Side-chain preferences of a helical minibinder for the MRH domain of autophagy-related protein 27

The surface that the binder covers lies on the MRH domain of autophagy-related protein 27 from Eremothecium gossypii. It consists of several strands and their neighbouring loops, and it mixes aliphatic and aromatic side chains with polar and charged ones. All structures and binding outcomes described here come from computation, and none has been measured.

Target sequence: LKCADSKVLSRYKVSQHAAKGKFTESTPPSETTDFWWINLCEEHSEPVPDKCKDDAMFCHRQQVKLDDGKEYVTQVFDVPRNQEVDVEELRDGFQVSFTGKWGERERKVKVRYTCADDKAEDEVSAEGAFGAHTTPVEVALRGPSGCIQ

Starting sequence of the 91-residue binder: SKEMVKYAKELIEVLERAKSGKISSKEAEKEFKKVFAEMKKELSKGPPSELEEETLKVLAHKLKLLEKNNFDDKAIEQVIGHPEYAIQEAQ

This is the structural model for those sequences.
Amino acid sequence: LKCADSKVLSRYKVSQHAAKGKFTESTPPSETTDFWWINLCEEHSEPVPDKCKDDAMFCHRQQVKLDDGKEYVTQVFDVPRNQEVDVEELRDGFQVSFTGKWGERERKVKVRYTCADDKAEDEVSAEGAFGAHTTPVEVALRGPSGCIQ
Amino acid sequence: SKEMVKYAKELIEVLERAKSGKISSKEAEKEFKKVFAEMKKELSKGPPSELEEETLKVLAHKLKLLEKNNFDDKAIEQVIGHPEYAIQEAQ
Repeated sequence: LKCADSKVLSRYKVSQHAAKGKFTESTPPSETTDFWWINLCEEHSEPVPDKCKDDAMFCHRQQVKLDDGKEYVTQVFDVPRNQEVDVEELRDGFQVSFTGKWGERERKVKVRYTCADDKAEDEVSAEGAFGAHTTPVEVALRGPSGCIQ
Repeated sequence: SKEMVKYAKELIEVLERAKSGKISSKEAEKEFKKVFAEMKKELSKGPPSELEEETLKVLAHKLKLLEKNNFDDKAIEQVIGHPEYAIQEAQ
């Protein structure tokens, strides 16, 4: 998405940095870690996380720590930048929507950006990091991007 | 390895059929365990590659999670994803 060309996004600060989140849960006998990475604007692209496709704007990577003490990637869901992005203005920010492929299936993604003027970068909120087993995949971000200029 | 990719795809396909309602959780457990056992037998014929070892460990972990939850829809949804890089490297 070229964010500078969007009528909606031009009204918002929209960070020049990827939004990130890392959440860990204990799942006996293992620990499970979910990494969320969103880099919406192509004019501000950053290197993608390991195991994500090089052209991704969105990546959800899950890994487990097994009994040998090593971490193994169990699944990756990523969406390339060539997907059409729908942008919707909200009362307290904006939401973007797009569709990715996961094997033979299509999965819709919704990313909600809300303003947090005390943060230097957008962060995936713990309350909004739902995705591995839902459709649409829903992610909430807090940070500068959702703030009006 | 092409054989590992074949087995991994078969295992995911069993879970997809269960998720879509084409087979029951009990049928899915039986089929999944059968394919997994065949995969382990094939891999035991020689020293596995690093990728094959990693894939086996991941699939064994997924099987434990599925067994713990009786192959219910929620557990299937949590494990049905596949690392795309493993498929690409095997080709």

In the starting model, binder helix 3 lies against target Val64, Leu66, Tyr72 and Thr74, while helix 4 reaches target Val73, Gln75, Arg105 and His133. Each variant is made from, and compared with, the best binder so far, called the reference.

The first variant has valine in place of binder Leu65, a helix 3 residue with no lasting target contact. With valine installed, the design is predicted to be an equivalent binder, and the reference stands. The binder shifts, bringing Val65 against target Pro29 and its own Gln78 against target Pro29 and Ser30, but these contacts yield no evident advantage.

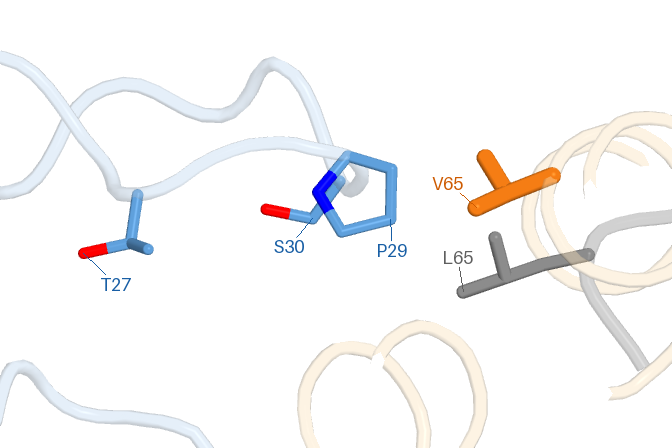
Valine (orange) in place of binder Leu65 (gray), with target Thr27, Pro29 and Ser30 (blue). Each close-up shows one of several predicted models, with close polar atoms joined by dashes; the text goes by what most predictions agree on, which may be fewer bonds.

Asparagine is next put in place of binder Gly81, whose backbone in helix 4 hydrogen-bonds to target Gln75. The prediction marks this mutation as strongly affinity-reducing, and it is dropped. No reliable bound arrangement emerges. The helix probably approaches the target too closely here to accommodate a larger residue.

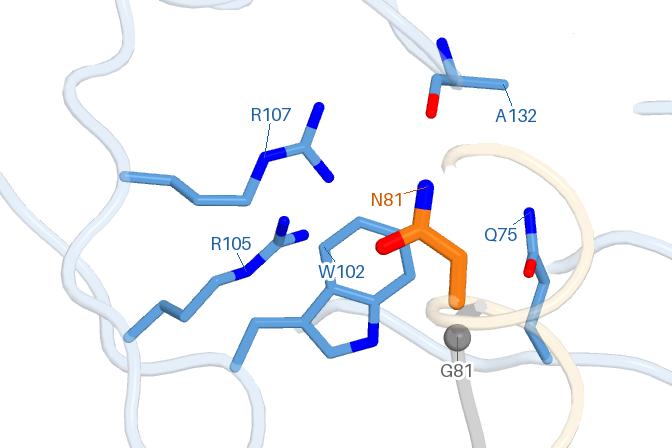
Asparagine in place of binder Gly81, overlaid on the earlier pose with target Gln75, Trp102 and Arg105.

Three helix 4 mutations come together: arginine in place of Glu77, phenylalanine in place of Tyr85 and aspartate in place of Gln88. Glu77 forms a salt bridge with target Arg105 and rests on His133, Tyr85 lies against target Lys51 and Val73, and Gln88 grazes target Lys53. Calculations indicate that the combination greatly disfavors complex formation, so it is not kept. The binder cannot be placed with confidence. Repulsion between Arg77 and target Arg105 is plausible, although no mutation is isolated.

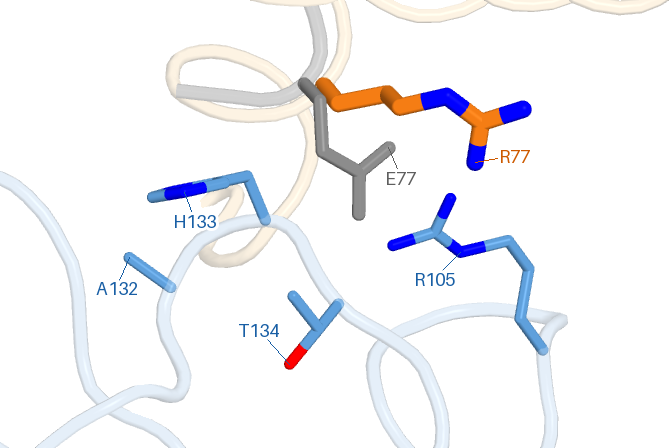
Arginine in place of binder Glu77, overlaid on the earlier pose with target Arg105 and His133.

Glutamine in place of binder Tyr85 removes the ring that meets target Lys51 and Val73. Once this mutation is made, the binder is expected to hold the target more loosely, and tyrosine stays. In a shifted pose, Gln85 only skims target Val76, Phe77, Asp78 and Lys101. Binder Asn69 and Gln78 reach target Pro29, but Val58 leaves target Tyr72 and Lys62 loses its hydrogen bond to target Thr74. The broad ring seems to seat the binder better than a flexible amide does.

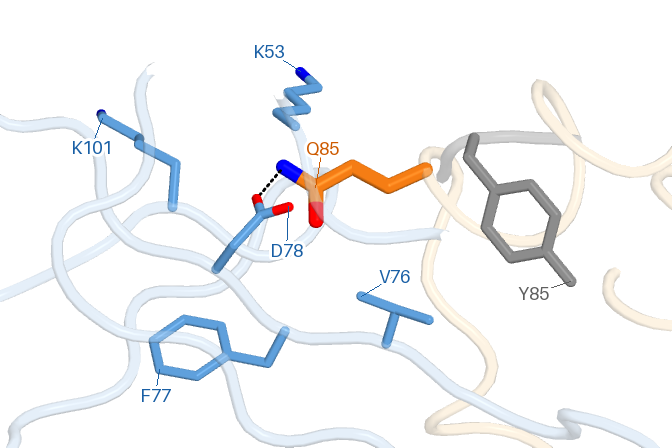
Glutamine in place of binder Tyr85 near target Val76, Phe77 and Asp78, with the old binder overlaid on the new pose.

On helix 1, arginine is put in place of Lys19, which sits near the similarly charged target Arg105. The change is neutral for predicted binding and is not carried forward. Arg19 lies against target Arg105, and binder His82 meets target Val76, but the persisting repulsion may limit any benefit.

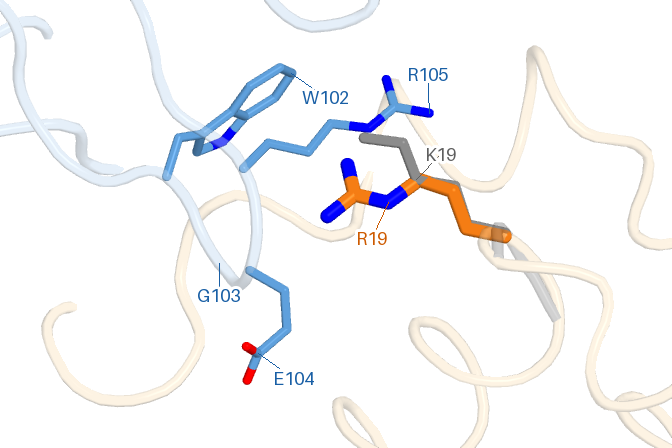
Arginine in place of binder Lys19 near target Glu104 and Arg105, with the old binder overlaid on the new pose.

Glutamate in place of binder Lys57 reverses a charge on helix 3. The lysine forms a salt bridge with target Asp68 and lies along target Tyr72, to which it also hydrogen-bonds. With glutamate installed, the design is computed to be a far inferior binder and is set aside. No dependable complex is obtained, plausibly because one carboxylate would now face another.

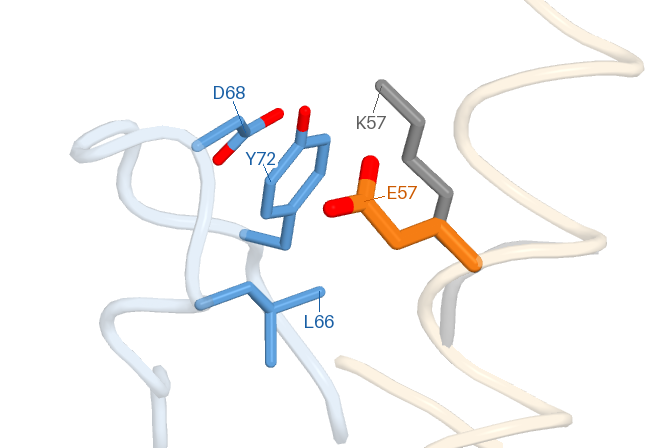
Glutamate in place of binder Lys57, overlaid on the earlier pose with target Leu66, Asp68 and Tyr72.

Methionine in place of the same Lys57 removes the amine that engages target Asp68 and Tyr72. This mutation is classed as affinity-neutral in the model, so lysine remains. The pose shifts, Met57 settles against target Leu66 and Tyr72, and binder His82 meets target Gly103. Hydrophobic contact from a long, flexible chain can apparently substitute for the salt bridge.

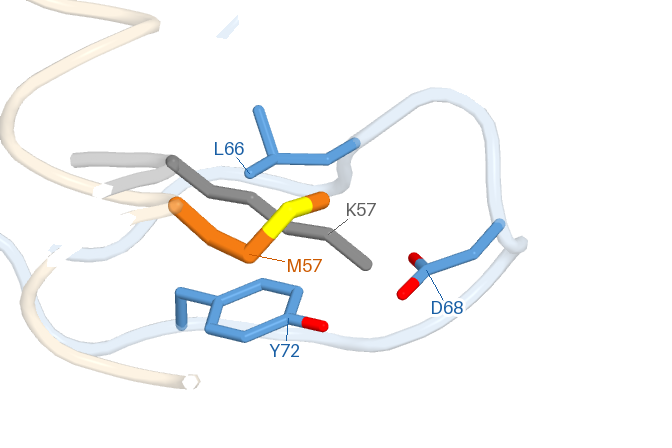
Methionine in place of binder Lys57, with target Leu66, Asp68 and Tyr72.

Histidine in place of Lys57 offers a ring to the lysine's partners, target Asp68 and Tyr72. Calculations indicate that it strongly disfavors association, and the reference is unchanged. The binding geometry is left uncertain. Shorter, stiffer and mostly uncharged, histidine may supply neither lysine's ion pair nor methionine's adaptable packing.

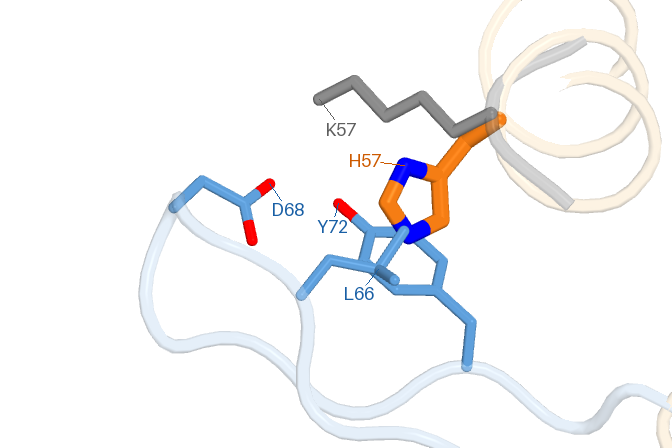
Histidine in place of binder Lys57, overlaid on the earlier pose with target Leu66, Asp68 and Tyr72.

Tyrosine is next put in place of binder Lys74, a helix 4 residue without a consistent target partner. Once it carries this mutation, the binder is predicted to bind more tightly, and the variant becomes the reference. Tyr74 itself only brushes target Thr27 and Pro28, but the pose shifts. Binder Gln78 meets target Phe130, binder Glu84 meets target Gly103, and binder His82 takes over from Lys62 in hydrogen-bonding to the backbone of target Thr74. Binder Lys19 moves away from target Arg105, and Tyr85 from target Lys51. The gain probably owes more to this reseating than to the ring's own contacts.

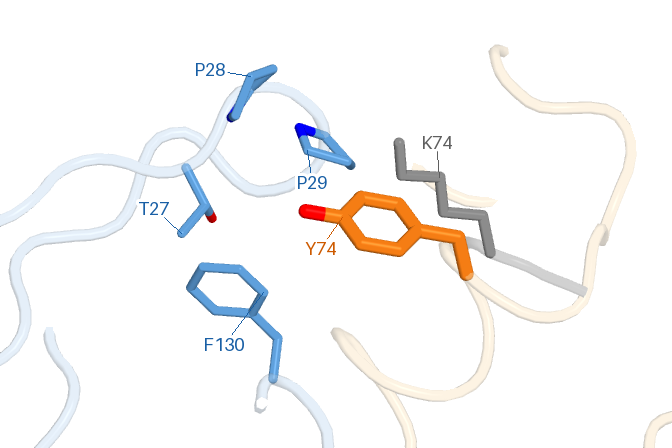
Tyrosine in place of binder Lys74 near target Thr27, Pro28 and Pro29, with the old binder overlaid on the new pose.

The next variant has tyrosine in place of both Lys62 and His82, and serine in place of Gln88. The first two residues rest on target Thr74, with His82 also bonding to its backbone, while Gln88 grazes target Val76 and Gly103. The combined change is neutral for modelled binding and is not retained. Both tyrosines lie on target Thr74, and Ser88 has no stable partner. Binder Val58, Gln78 and Glu84 lose contacts, which may offset whatever the rings add.

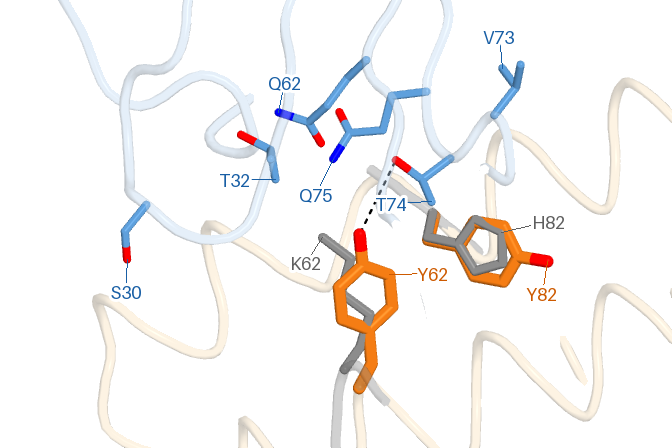
Tyrosines in place of binder Lys62 and His82, with target Thr32, Gln62 and Thr74.

Glutamine in place of Lys19 is combined with isoleucine in place of Tyr74 and proline in place of Gln88. Lys19 now has no regular partner, Tyr74 brushes target Thr27 and Pro28, and Gln88 skims target Val76 and Gly103. With these installed, the design is expected to be an inferior binder, and the reference holds. In a shifted pose, Gln19 hydrogen-bonds to target Glu104 and Arg105, while Ile74 and Pro88 make no lasting contact. Binder Glu16 trades its salt bridge with target Arg105 for proximity to the acidic Glu104, and contacts with target Phe130 and Gly103 disappear. These losses may outweigh the new bonds.

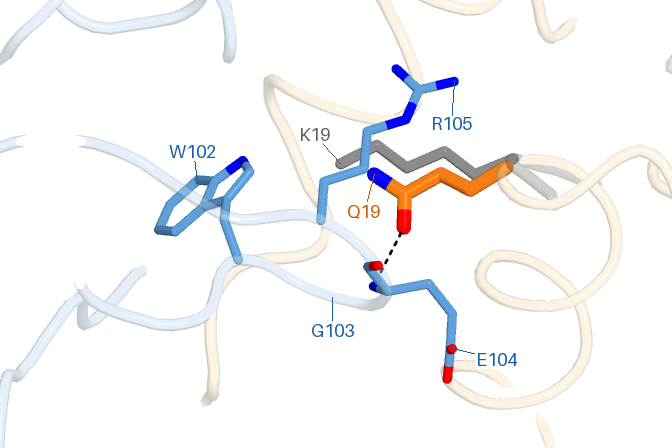
Glutamine in place of binder Lys19 near target Glu104 and Arg105, with the old binder overlaid on the new pose.

Another variant carries proline in place of Lys57, leucine in place of Gln78 and asparagine in place of Tyr85. Lys57 pairs with target Asp68, Gln78 hydrogen-bonds to target Thr27 and touches Phe130, and Tyr85 spans target Val73 to Val76. Calculations indicate that the set heavily disfavors complex formation, and it is discarded. No trustworthy pose results. Proline could distort helix 3, and losing the Tyr85 ring may cost packing, as it appears to with glutamine.

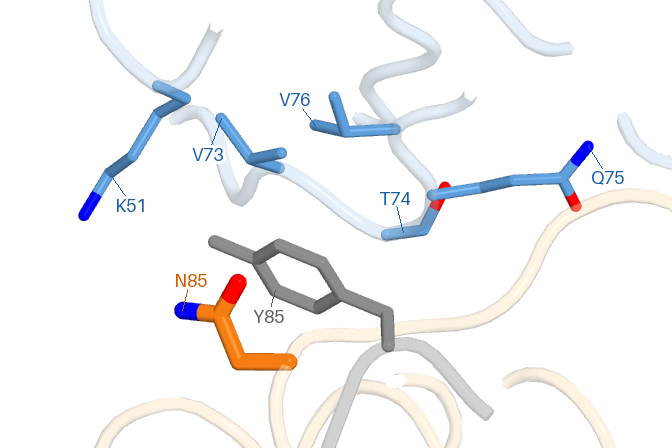
Asparagine in place of binder Tyr85, overlaid on the earlier pose with target Val73, Thr74, Gln75 and Val76.

Serine in place of Lys19 comes with isoleucine in place of His61 and valine in place of Gln88. Of the original residues, only His61 on helix 3 makes a firm contact, with target Leu66. The prediction labels the set sharply affinity-reducing, and it is not kept. The complex is too uncertain to interpret, though a β-branched isoleucine may fit poorly where the flat histidine lies.

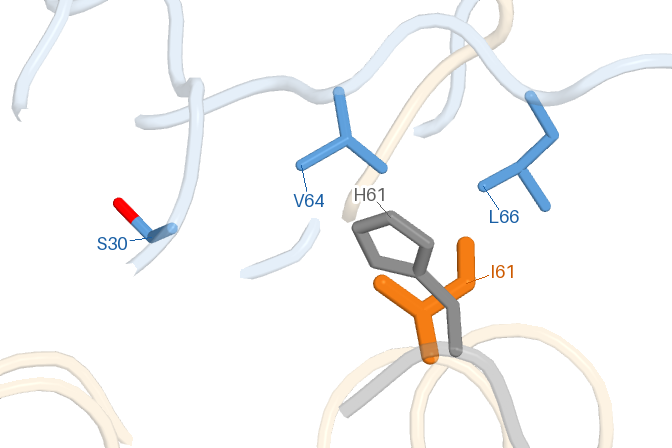
Isoleucine in place of binder His61, overlaid on the earlier pose with target Ser30, Val64 and Leu66.

Arginine is then put in place of both Lys62 and Gln78, with phenylalanine in place of Leu65. In the reference, Lys62 touches target Thr74, Leu65 touches target Pro29, and Gln78 engages target Thr27 and Phe130. Once so altered, the binder is modelled as binding far more loosely, and the reference stays. It finds no well-defined position, perhaps because three larger side chains crowd the interface.

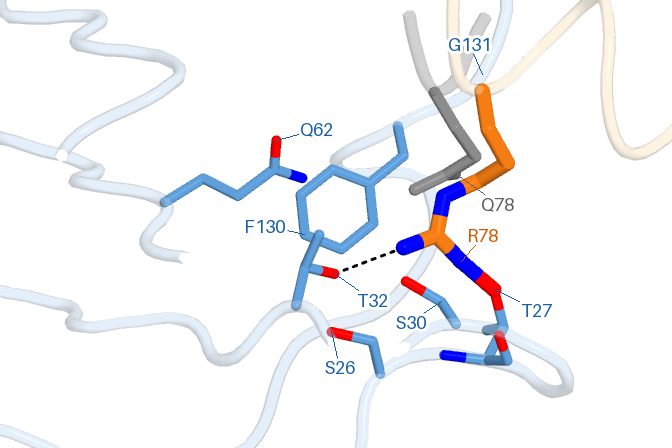
Arginine in place of binder Gln78, with target Thr27, Ser30 and Phe130.

Glycine in place of binder Lys57 removes the side chain that pairs with target Asp68. The change severely hurts predicted binding and is dropped. No credible bound structure is found. Since methionine is tolerated in the earlier reference, lost bulk and a less stable helix are likelier causes than lost charge alone.

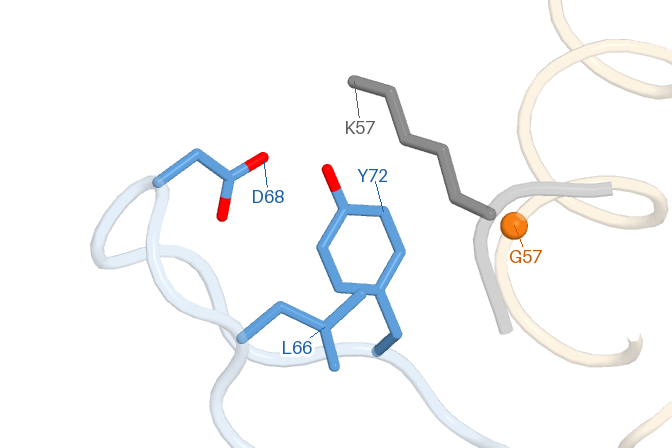
Glycine in place of binder Lys57, overlaid on the earlier pose with target Leu66, Asp68 and Tyr72.

Threonine in place of Glu54 is combined with phenylalanine in place of Lys62 and proline in place of Gln78. Glu54 rests on target Tyr72, Lys62 on target Thr74, and Gln78 reaches target Thr27 and Phe130. With all three installed, the design is predicted to be a superior binder and becomes the reference. Thr54 keeps the contact with target Tyr72, and Phe62 spreads across target Thr32, Val64 and Thr74. Pro78 lies against target Ser30, and its backbone hydrogen-bonds to target Gln62. Target Glu31 gains a contact with binder Leu65 and a salt bridge with binder Lys68, while Lys57 parts from target Asp68 and Glu84 from target Gly103. A broad ring and a compact proline may fit this surface better than long polar chains, but the credit cannot be divided among the three mutations.

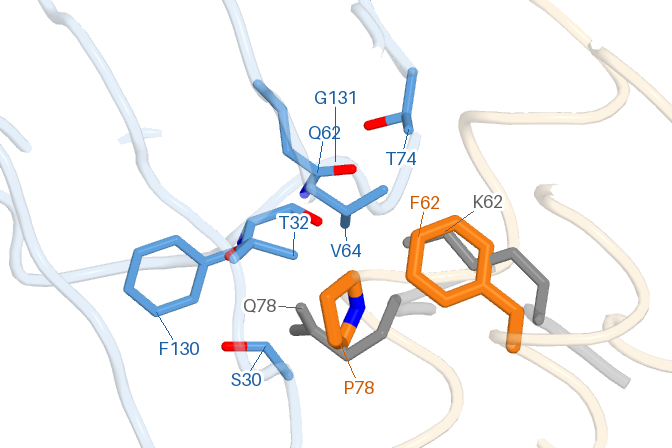
Proline in place of binder Gln78 and phenylalanine in place of binder Lys62, with target Ser30, Thr32, Gln62, Val64 and Thr74.

Arginine in place of Glu16 is joined by glutamate in place of Gly81 and lysine in place of Glu84. Both original glutamates form salt bridges with target Arg105, with Glu16 also engaging target His133 and Glu84 target Trp102. Gly81 lightly touches target Thr74, Gln75, Trp102 and Gly131. The computed verdict is strongly affinity-reducing, and the reference is retained. No reliable pose remains. Two new positive charges probably repel target Arg105, and a side chain at position 81 may again be too large.

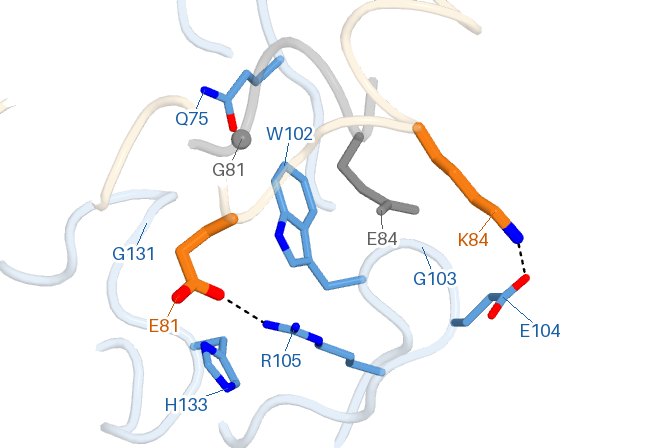
Lysine in place of binder Glu84 and glutamate in place of binder Gly81, with target Gln75, Trp102 and Arg105.

The best design overall carries Thr54, Phe62, Tyr74 and Pro78, and it is predicted to bind far better than the starting design, with a confidently modelled interface.

Its sequence: SKEMVKYAKELIEVLERAKSGKISSKEAEKEFKKVFAEMKKELSKGPPSELEETTLKVLAHFLKLLEKNNFDDYAIEPVIGHPEYAIQEAQ

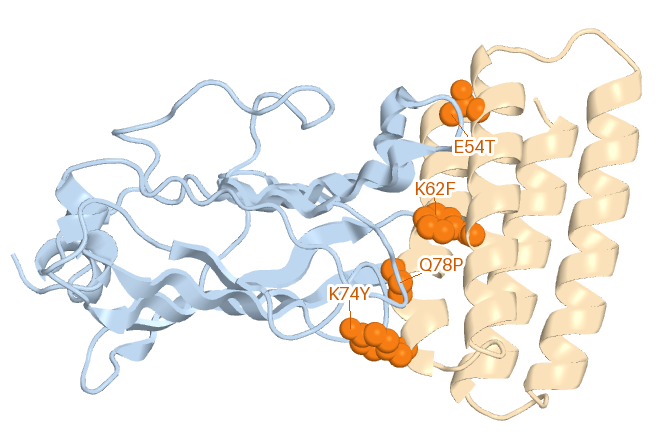
The whole final complex, with the target in pale blue, the binder in pale orange and the side chains that differ from the start as orange spheres.

The predictions favor a binder that covers the target's strands with largely uncharged side chains. On helix 3, Thr54, Val58, His61 and Phe62 cover target Val64, Leu66, Tyr72 and Thr74. On helix 4, an aromatic Tyr85 lies along target Val73 to Val76, His82 bonds to the target backbone, and Gly81 appears to permit a close approach. The target loop from Pro29 to Glu31 is met by binder Leu65, Lys68, Asn69, Tyr74 and Pro78, of which only Tyr74 has a predicted benefit shown in isolation. Acidic residues suit binder positions 16 and 84, opposite target Arg105, while binder Lys19 and Glu77 hydrogen-bond to the target loop from Ala132 to Thr135.

Binder position 57 appears to need a long, flexible residue such as lysine or methionine, and fares poorly with glutamate, histidine or glycine. The models also argue against enlarging Gly81 or replacing the Tyr85 ring with an amide. Less certainly, because the evidence comes from combined mutations, they discourage turning the acidic residues near target Arg105 into basic ones, or enlarging binder positions 62, 65 and 78 all at once.